# Refining a nanobody against an N6-adenine methyltransferase

The target was an N6-adenine methyltransferase from Spirotrichea.

Target sequence: MIKQNNFIENSVSVGEGEDNNSIMPDNFRERRDLEQYFFTKNTIEHLLSSFTMAVPNPEDLEKKLCLICAPTLAKAFHERLGLKITILDIDERFKELPGFKYFDLQAPIPFENEFEYILFDPPFFYITLDQMSKAIQVVANGKKDIKLMMSFMIRDEAQVKQSFKMFNLERTQYQLEYATVKPNRWENYGLYANVDLPMIKRMKKKGGSKW

Starting nanobody, numbered sequentially along the chain: QVQLQESGGGLVQAGGSLRLSCAASGNTSSIVATGWYRQAPGKERELVASIFINGITDYADSVKGRFTISRDNAKNTVYLQMNSLKPEDTAVYYCAAFLGYVTDDGYPFFLGIRYWGQGTQVTVSS

Structure prediction before any mutation:
């Protein structure tokens, strides 16, 4: 299968509502100035189950998992499972989430934490990959073995791997779904990781050779 | 309200095989996923294999090709067939049942968890 994806135009689908919705109410809009795109319910459930199975003790999961720019996943962890997962975001409409911490990727401020896992769903254009990599390193708080999962446009995979080279990211097989992105354009986005999770695996060449 | 009982552990020489069983009882219709975990001394519990209600299975890289997870719905039992065992597979093996429901679209939704068995020791001698 061809893995190359064309750059997808940012679009917001409003109104008539296909059942690819996010968990947010219809009147809660994605902020275009933040390049905010919410996951579909299917992606939320896939990610929630993957992390829950990977770190099955609830207290450990609360200490070890940091979500960055993925507030609807934090909301799902809280509402579905009663978990207080740390969520770093600049969008203060989410400040009532129990794990919310205001965080600006362009002005990252270090803080004490015990994170072992980061899930990062960044803006794709107005903040550079190098700037975001520095922000993630601040959150990692000196850990070189932090487990990072990060979404990005597949067309920029080489730049992702370069800017995040210290994290050793590889593309996973998982197809992210965004609620306001047309389904035939979801293939333009990839989930990159330096760890495998249940139902989310880094891609490998068959037969021991790399493609 | 789910009870899990592991069985099948024991002492085996390297290269050997064991089959672990996780028998579930109680309100088993709420189980949407079952996982086998292991914990070696001084290490954290790690996921080894999982099976979802829709039949999808998953494996840790360290056991892929050697271990097989399966489910017998008539017996409410999940199995872990362990072949080509190595000394590094020595651990207490636990099963865990994850509760949820299946939507009209067939999608499993997790409600939180999770019942654990008491564990079964697997010791692989060299």
């Amino acid at each position: 299968m061809i893995k190359q994806n064309n750059f997808i135009e940012n679009s917001v689908s409003v109104g008539e509502g296909e059942d690819n919705n996010s968990i947010m109410p219809d009147n809660f809009r994605e902020r275009r100035d933040l390049e905010q795109y919410f996951f579909t319910k299917n992606t939320i459930e896939h990610l929630l189950s993957s992390f829950t199975m990977a770190v099955p003790n609830p207290e450990d999961l609360e200490k070890k998992l940091c979500l960055i720019c993925a507030p609807t996943l934090a909301k799902a962890f809280h509402e579905r499972l009663g978990l207080k997962i740390t969520i770093l975001d600049i969008d203060e409409r989410f400040k009532e989430l129990p794990g919310f911490k205001y965080f600006d990727l362009q002005a990252p401020i270090p803080f004490e934490n015990e994170f072992e896992y980061i899930l990062f769903d960044p803006p794709f254009f107005y903040i550079t990959l190098d700037q975001m990599s520095k922000a993630i390193q601040v959150v990692a708080n000196g850990k070189k073995d932090i487990k990072l999962m990060m979404s990005f446009m597949i067309r920029d995979e080489a730049q992702v791997k370069q800017s995040f080279k210290m994290f050793n990211l590889e593309r996973t097989q998982y197809q992210l779904e965004y609620a306001t992105v047309k389904p035939n354009r979801w293939e333009n986005y990839g989930l990159y990781a330096n760890v495998d999770l249940p139902m989310i695996k880094r891609m490998k060449k068959k037969g021991g050779s790399k493609w | 309200q789910v009870q899990l009982q592991e069985s099948g552990g024991g002492l085996v020489q390297a290269g050997g095989s064991l089959r672990l069983s996780c028998a579930a009882s109680g309100n088993t219709s709420s189980i949407v996923a079952t996982g086998w975990y292991r914990q070696a001394p001084g290490k954290e519990r790690e996921l080894v294999a999982s099976i979802f209600i829709n039949g999808i299975t998953d494996y840790a890289d360290s056991v892929k090709g050697r271990f097989t997870i399966s489910r017998d719905n008539a017996k409410n039992t999940v199995y872990l067939q362990m072949n080509s065992l190595k000394p590094e597979d020595t651990a207490v093996y636990y099963c865990a049942a994850f509760l949820g429901y299946v939507t009209d679209d067939g999608y499993p939704f997790f409600l939180g968890i999770r019942y654990w068995g008491q564990g079964t020791q697997v010791t692989v001698s060299s």

All structures and outcomes described here were predicted by computation, and none was measured in an experiment.

## D58W

Changing the binder's CDR2 residue D58 to tryptophan was predicted to be harmful. The aspartate had formed a salt bridge with target K201 and a hydrogen bond to the backbone of target M199. Tryptophan lay against target D196, L197 and P198 and bonded to the L197 backbone instead. The extra bulk apparently did not repay the loss of a well-placed negative charge, so the starting nanobody remained the template, the best design so far.

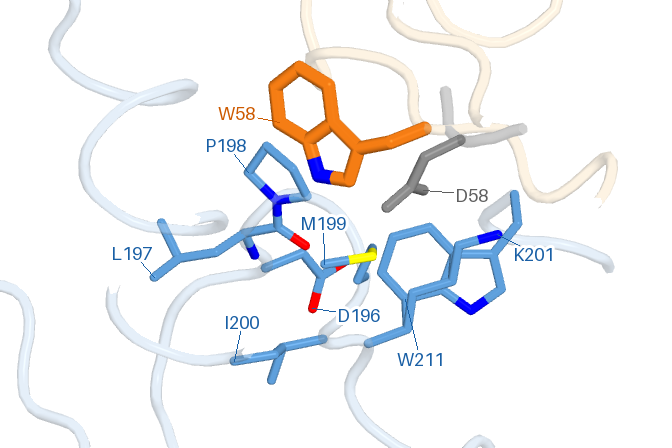
D58W is shown with the old side chain in gray, the new one in orange, and target residues including L197, P198, M199 and K201 in blue. Only one of the repeated predictions is pictured each time, with dashes for its possible hydrogen bonds; some don't hold up in repeat predictions, and the text doesn't count them.

## F110L

F110L, in CDR3, ranked better and became the template. Leucine kept the phenylalanine's packing against target S49 and M53 and its backbone hydrogen bond to target R80, but not the one to E45. Elsewhere, binder T57 and Y107 gained hydrogen bonds to target K201 and H46, respectively, and binder D61 formed a salt bridge with target R202. A smaller hydrophobic side chain may have let the surrounding interface settle more closely.

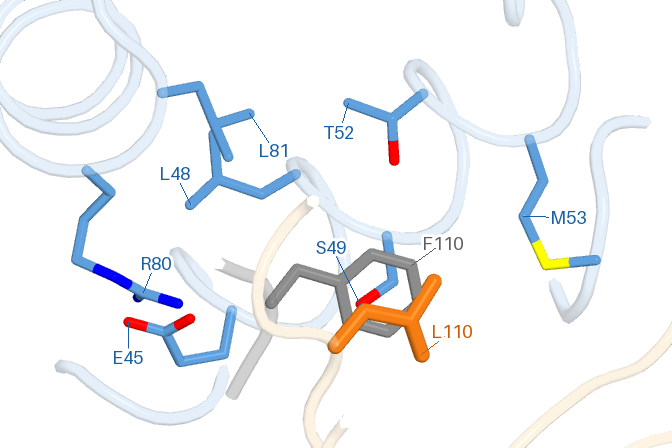
F110L is shown with target E45, S49, M53 and R80.

## D58R and F109N

Combining D58R in CDR2 with F109N in CDR3 ranked far worse than the new template. The binder could not be placed reliably, leaving its new contacts unknown. Arginine would bring a positive charge toward target K201, and asparagine removed a ring that had rested on target E45. Either could have contributed.

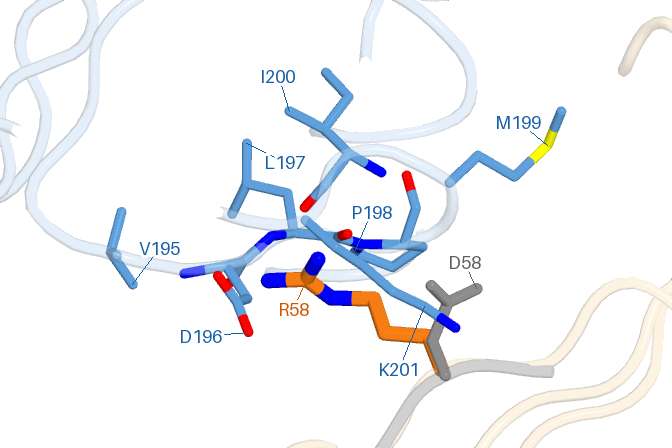
D58R, laid onto the template's pose, is shown near target P198, M199 and K201.

## T57Y and P108W

The design with T57Y in CDR2 and P108W in CDR3 ranked worse. Tryptophan pressed against target M199, which proline had only grazed, but binder position 57 lost its backbone hydrogen bond to target K201. The binder also shifted, and its Y107 gave up the bond to target H46 while meeting N42. These disturbances may have outweighed the added packing.

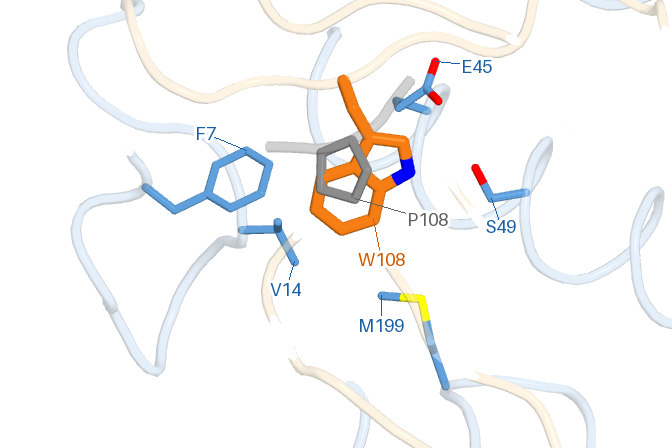
P108W is shown near target E45, S49 and M199, with the old binder laid onto the new pose.

## F52L and F109L

Together, F52L in CDR2 and F109L in CDR3 were predicted to be very harmful. Binder F52 had spanned target M53, P198 and M199, whereas leucine reached only M199. Binder T57 and D58 also lost their hydrogen bonds to target K201 and M199. Position 109 still touched target E45, which casts suspicion on the missing ring at 52, although neither change was tested alone.

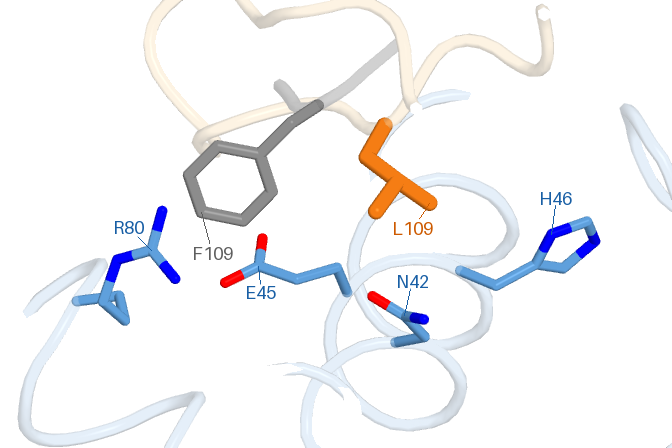
F109L is shown with target N42, E45, H46 and R80.

## P108Y

P108Y, in CDR3, was predicted to be harmless but no improvement, and the template stayed as it was. Tyrosine traded proline's faint contact with target M199 for a hydrogen bond to target N42 and packing against E45. As the binder shifted, it gained other contacts, but its Y107 left target H46 and its F109 left target E45. Gains and losses seemed to cancel.

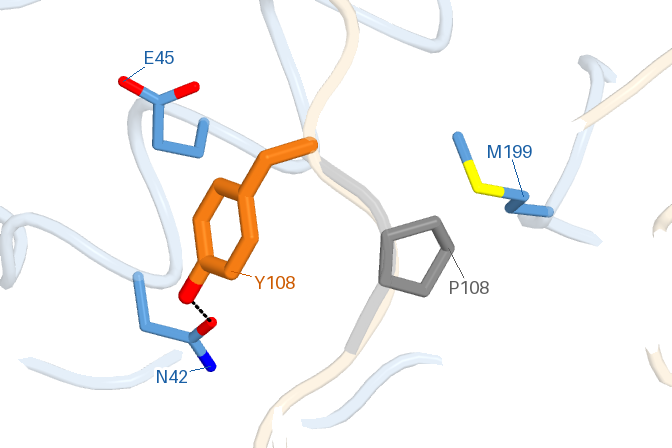
P108Y is shown with target N42, E45 and M199.

## D58S and L110G

With D58S in CDR2 and L110G in CDR3, the design ranked far worse. Serine kept neither the salt bridge to target K201 nor the hydrogen bond to target M199. Glycine had no side chain to set against target S49 and M53, although binder L111 now met S49. Both sites were probably left underfilled.

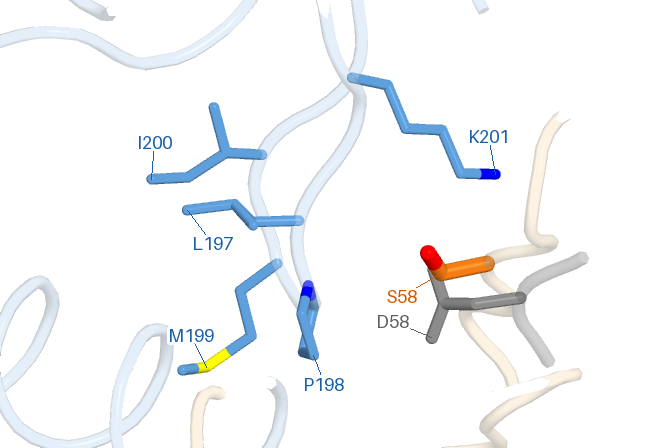
D58S is shown beside target L197, P198, M199 and K201.

## F52L and D58I

The CDR2 pair F52L and D58I was predicted to be very harmful. No dependable binding arrangement emerged. Judging from the template, the pair removed both the ring covering target M53, P198 and M199 and the charge facing target K201, plausibly undermining neighboring anchors at once.

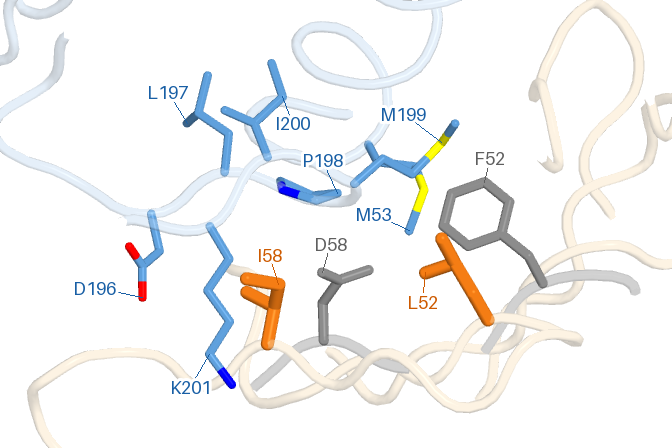
D58I and F52L are shown with target M53, P198, M199 and K201.

## T34M and D58I

Pairing T34M in CDR1 with D58I in CDR2 ranked far worse, and the binder's placement was again uncertain. Binder T34 had made no stable contact with the target, while isoleucine could not reproduce the polar bonds of D58. Losing the aspartate was a plausible cause, but an effect of methionine on the nanobody itself could not be excluded.

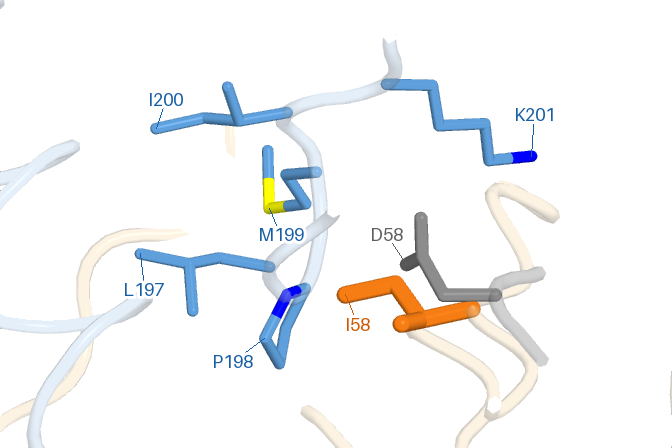
D58I, laid onto the template's pose, is shown near target P198, M199 and K201.

## A33Y

On its own, A33Y in CDR1 was predicted to be very harmful. Alanine had set its methyl group against target M53, and with tyrosine the complex could not be modelled with confidence. There was probably too little room for a large ring.

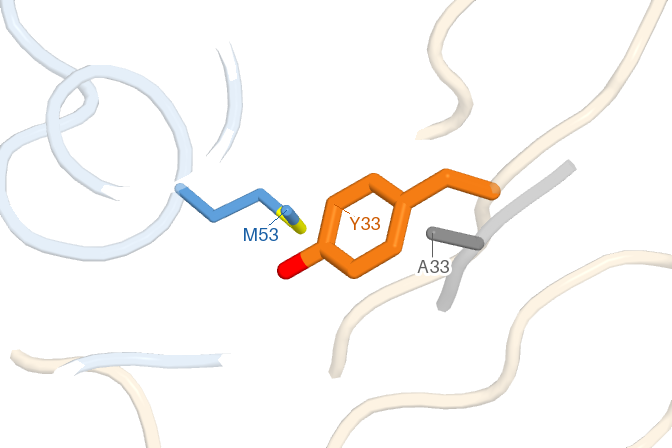
A33Y is shown beside target M53.

## F109V

The CDR3 change F109V ranked about level with the template and was not adopted. Valine leaned on target E45 as phenylalanine had, suggesting that this contact did not need an aromatic ring.

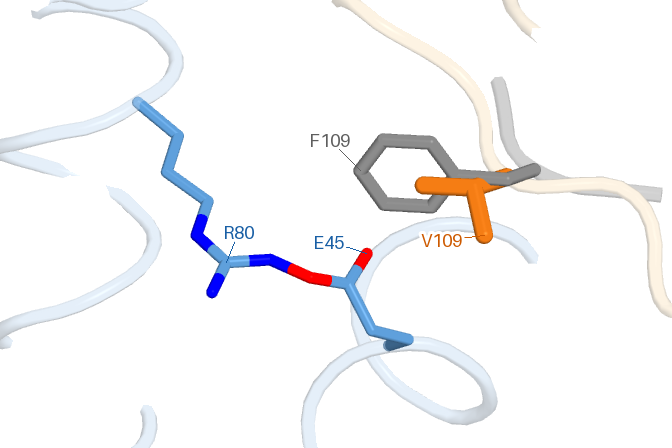
F109V is shown with target E45 and R80.

## D58I and L110Y

D58I in CDR2 plus L110Y in CDR3 ranked far worse and gave no trustworthy picture of the interface. The design lacked the acidic partner for target K201 and carried a larger, more polar group where leucine had fitted against target S49 and M53. The two effects could not be separated.

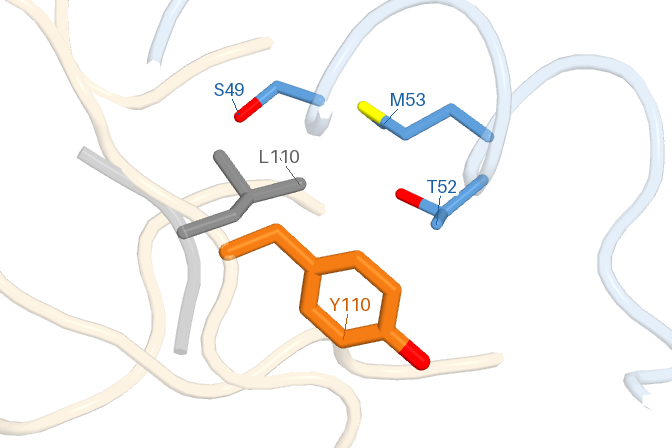
L110Y is shown with target S49, T52 and M53.

## Y107V and F109V

Making Y107V and F109V together in CDR3 was predicted to be helpful, and both joined F110L in the template. Binder V109 maintained the contact with target E45. Binder Y107 had bonded to target H46 and touched M199, whereas V107 found no lasting partner. Because F109V alone had been neutral, Y107V likely made the difference, at least alongside V109. The contacts did not explain why.

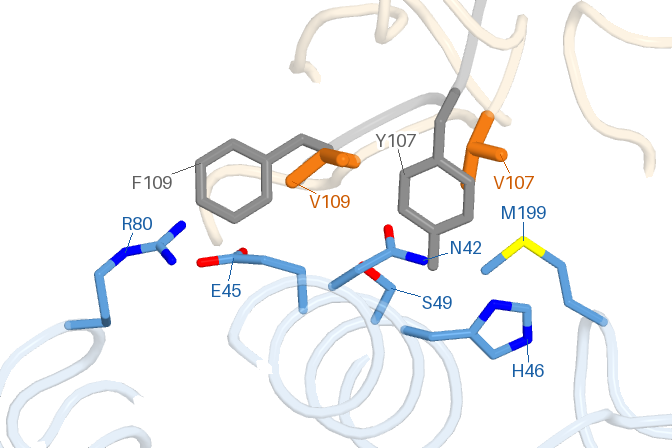
F109V and Y107V are shown with target N42, E45, H46 and M199.

## I56S and P108Y

Adding I56S in CDR2 and P108Y in CDR3 ranked better, and both were carried into the template. Serine gave up isoleucine's contact with target M199. Tyrosine lay against that methionine, as proline had in the preceding template, and added a hydrogen bond from its backbone to target S49. Binder D105 now bonded to target N42, and binder V107 met target N42 and E45.

CDR3 thus appeared better seated. P108Y had been neutral in an earlier template, so the gain could have come from I56S, from tyrosine's new valine neighbors, or from the combination.

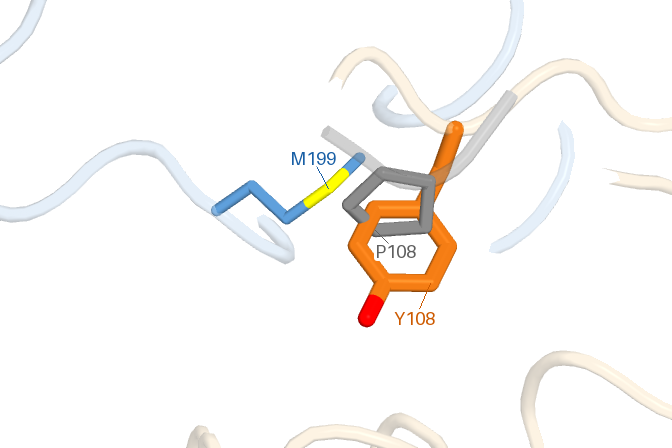
P108Y is shown beside target M199.

## L110M and R114L

The CDR3 changes L110M and R114L were predicted to be harmless, but brought no gain and were not kept. Methionine covered target S49 and M53 like leucine and restored a backbone hydrogen bond to target R80 that the template by then lacked. Binder position 114 lost its bond to the backbone of target P56 and merely brushed that residue. The exchange may have been roughly even.

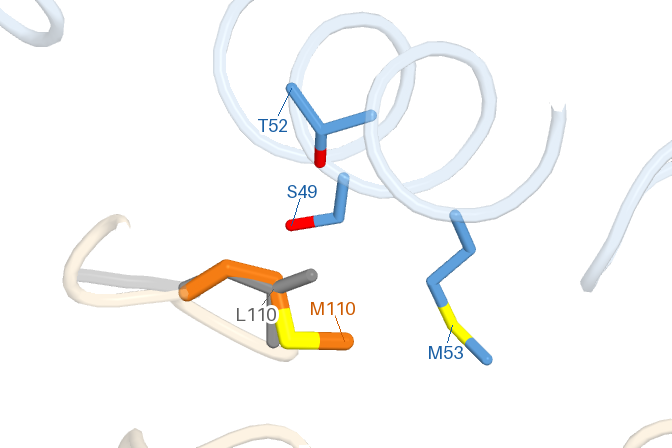
L110M is shown with target S49, T52 and M53.

## T34L and L111Y

T34L in CDR1 with L111Y in CDR3 ranked about the same, leaving the template unchanged. Binder position 34 still had no consistent target contact, and tyrosine at 111 only skimmed target L81, as leucine had. Both seemed too peripheral for these substitutions to matter.

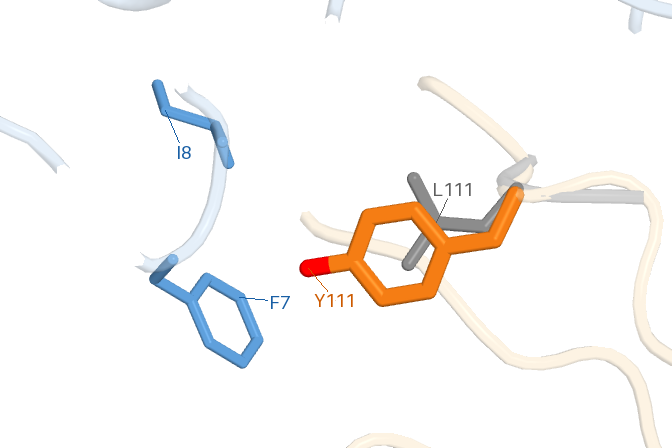
L111Y is shown with target F7 and I8, with the old binder laid onto the new pose.

## S50W and V107R

The design combining S50W in CDR2 and V107R in CDR3 ranked far worse. Tryptophan lay against target M53 and P198, which serine had scarcely reached, and arginine replaced valine's packing with a hydrogen bond to target N42. However, the binder moved: its A33 left target M53, its F52 left target P198, and its T57 lost the bond to target K201. The added bulk may have pried established contacts apart, though neither change was isolated.

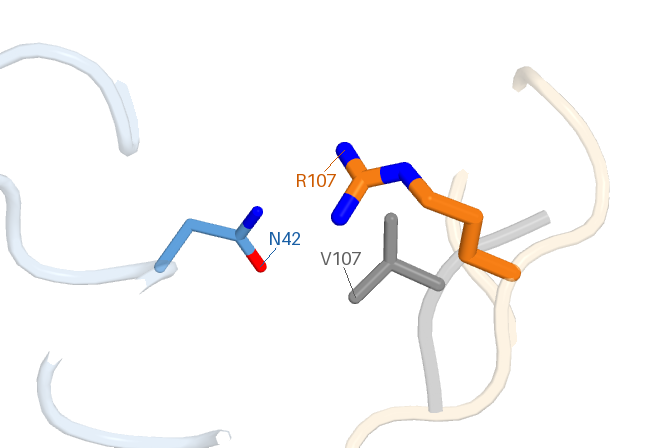
V107R is shown near target N42, with the old binder laid onto the new pose.

## The final design

The best design carried I56S, Y107V, P108Y, F109V and F110L. It ranked far better than the starting nanobody, and its interface was predicted with confidence.

Final sequence: QVQLQESGGGLVQAGGSLRLSCAASGNTSSIVATGWYRQAPGKERELVASIFINGSTDYADSVKGRFTISRDNAKNTVYLQMNSLKPEDTAVYYCAAFLGYVTDDGVYVLLGIRYWGQGTQVTVSS

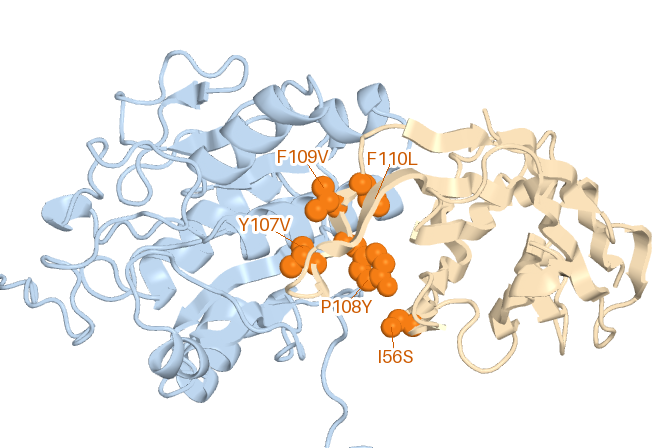
The whole final complex is shown with the target in pale blue, the binder in pale orange, and side chains that differ from the start as orange spheres.

## What this target wants from a binder

The predictions favored close hydrophobic packing around target M53, P198 and M199. On the binder, that meant a small residue at 33, probably an aromatic ring at 52, and a flexible hydrophobic side chain at 110, where leucine outranked phenylalanine and methionine appeared tolerable. Binder Y37, L47, F98 and W116 extended the contact over target M53, P56 and P198, but were never varied.

They also favored aspartate at binder position 58, pairing with target K201 and the M199 backbone. Every design that replaced it ranked worse, although only D58W tested this alone.

CDR3 allowed more freedom. The preferred combination placed tyrosine at binder position 108, against target M199, between valines facing target N42 and E45, along with serine at 56 in CDR2. The predictions argued against bulk at 33, against losing the charge at 58, and, on the evidence of paired changes only, against tryptophan at 50, arginine at 107, leucine at 52, and glycine or tyrosine at 110.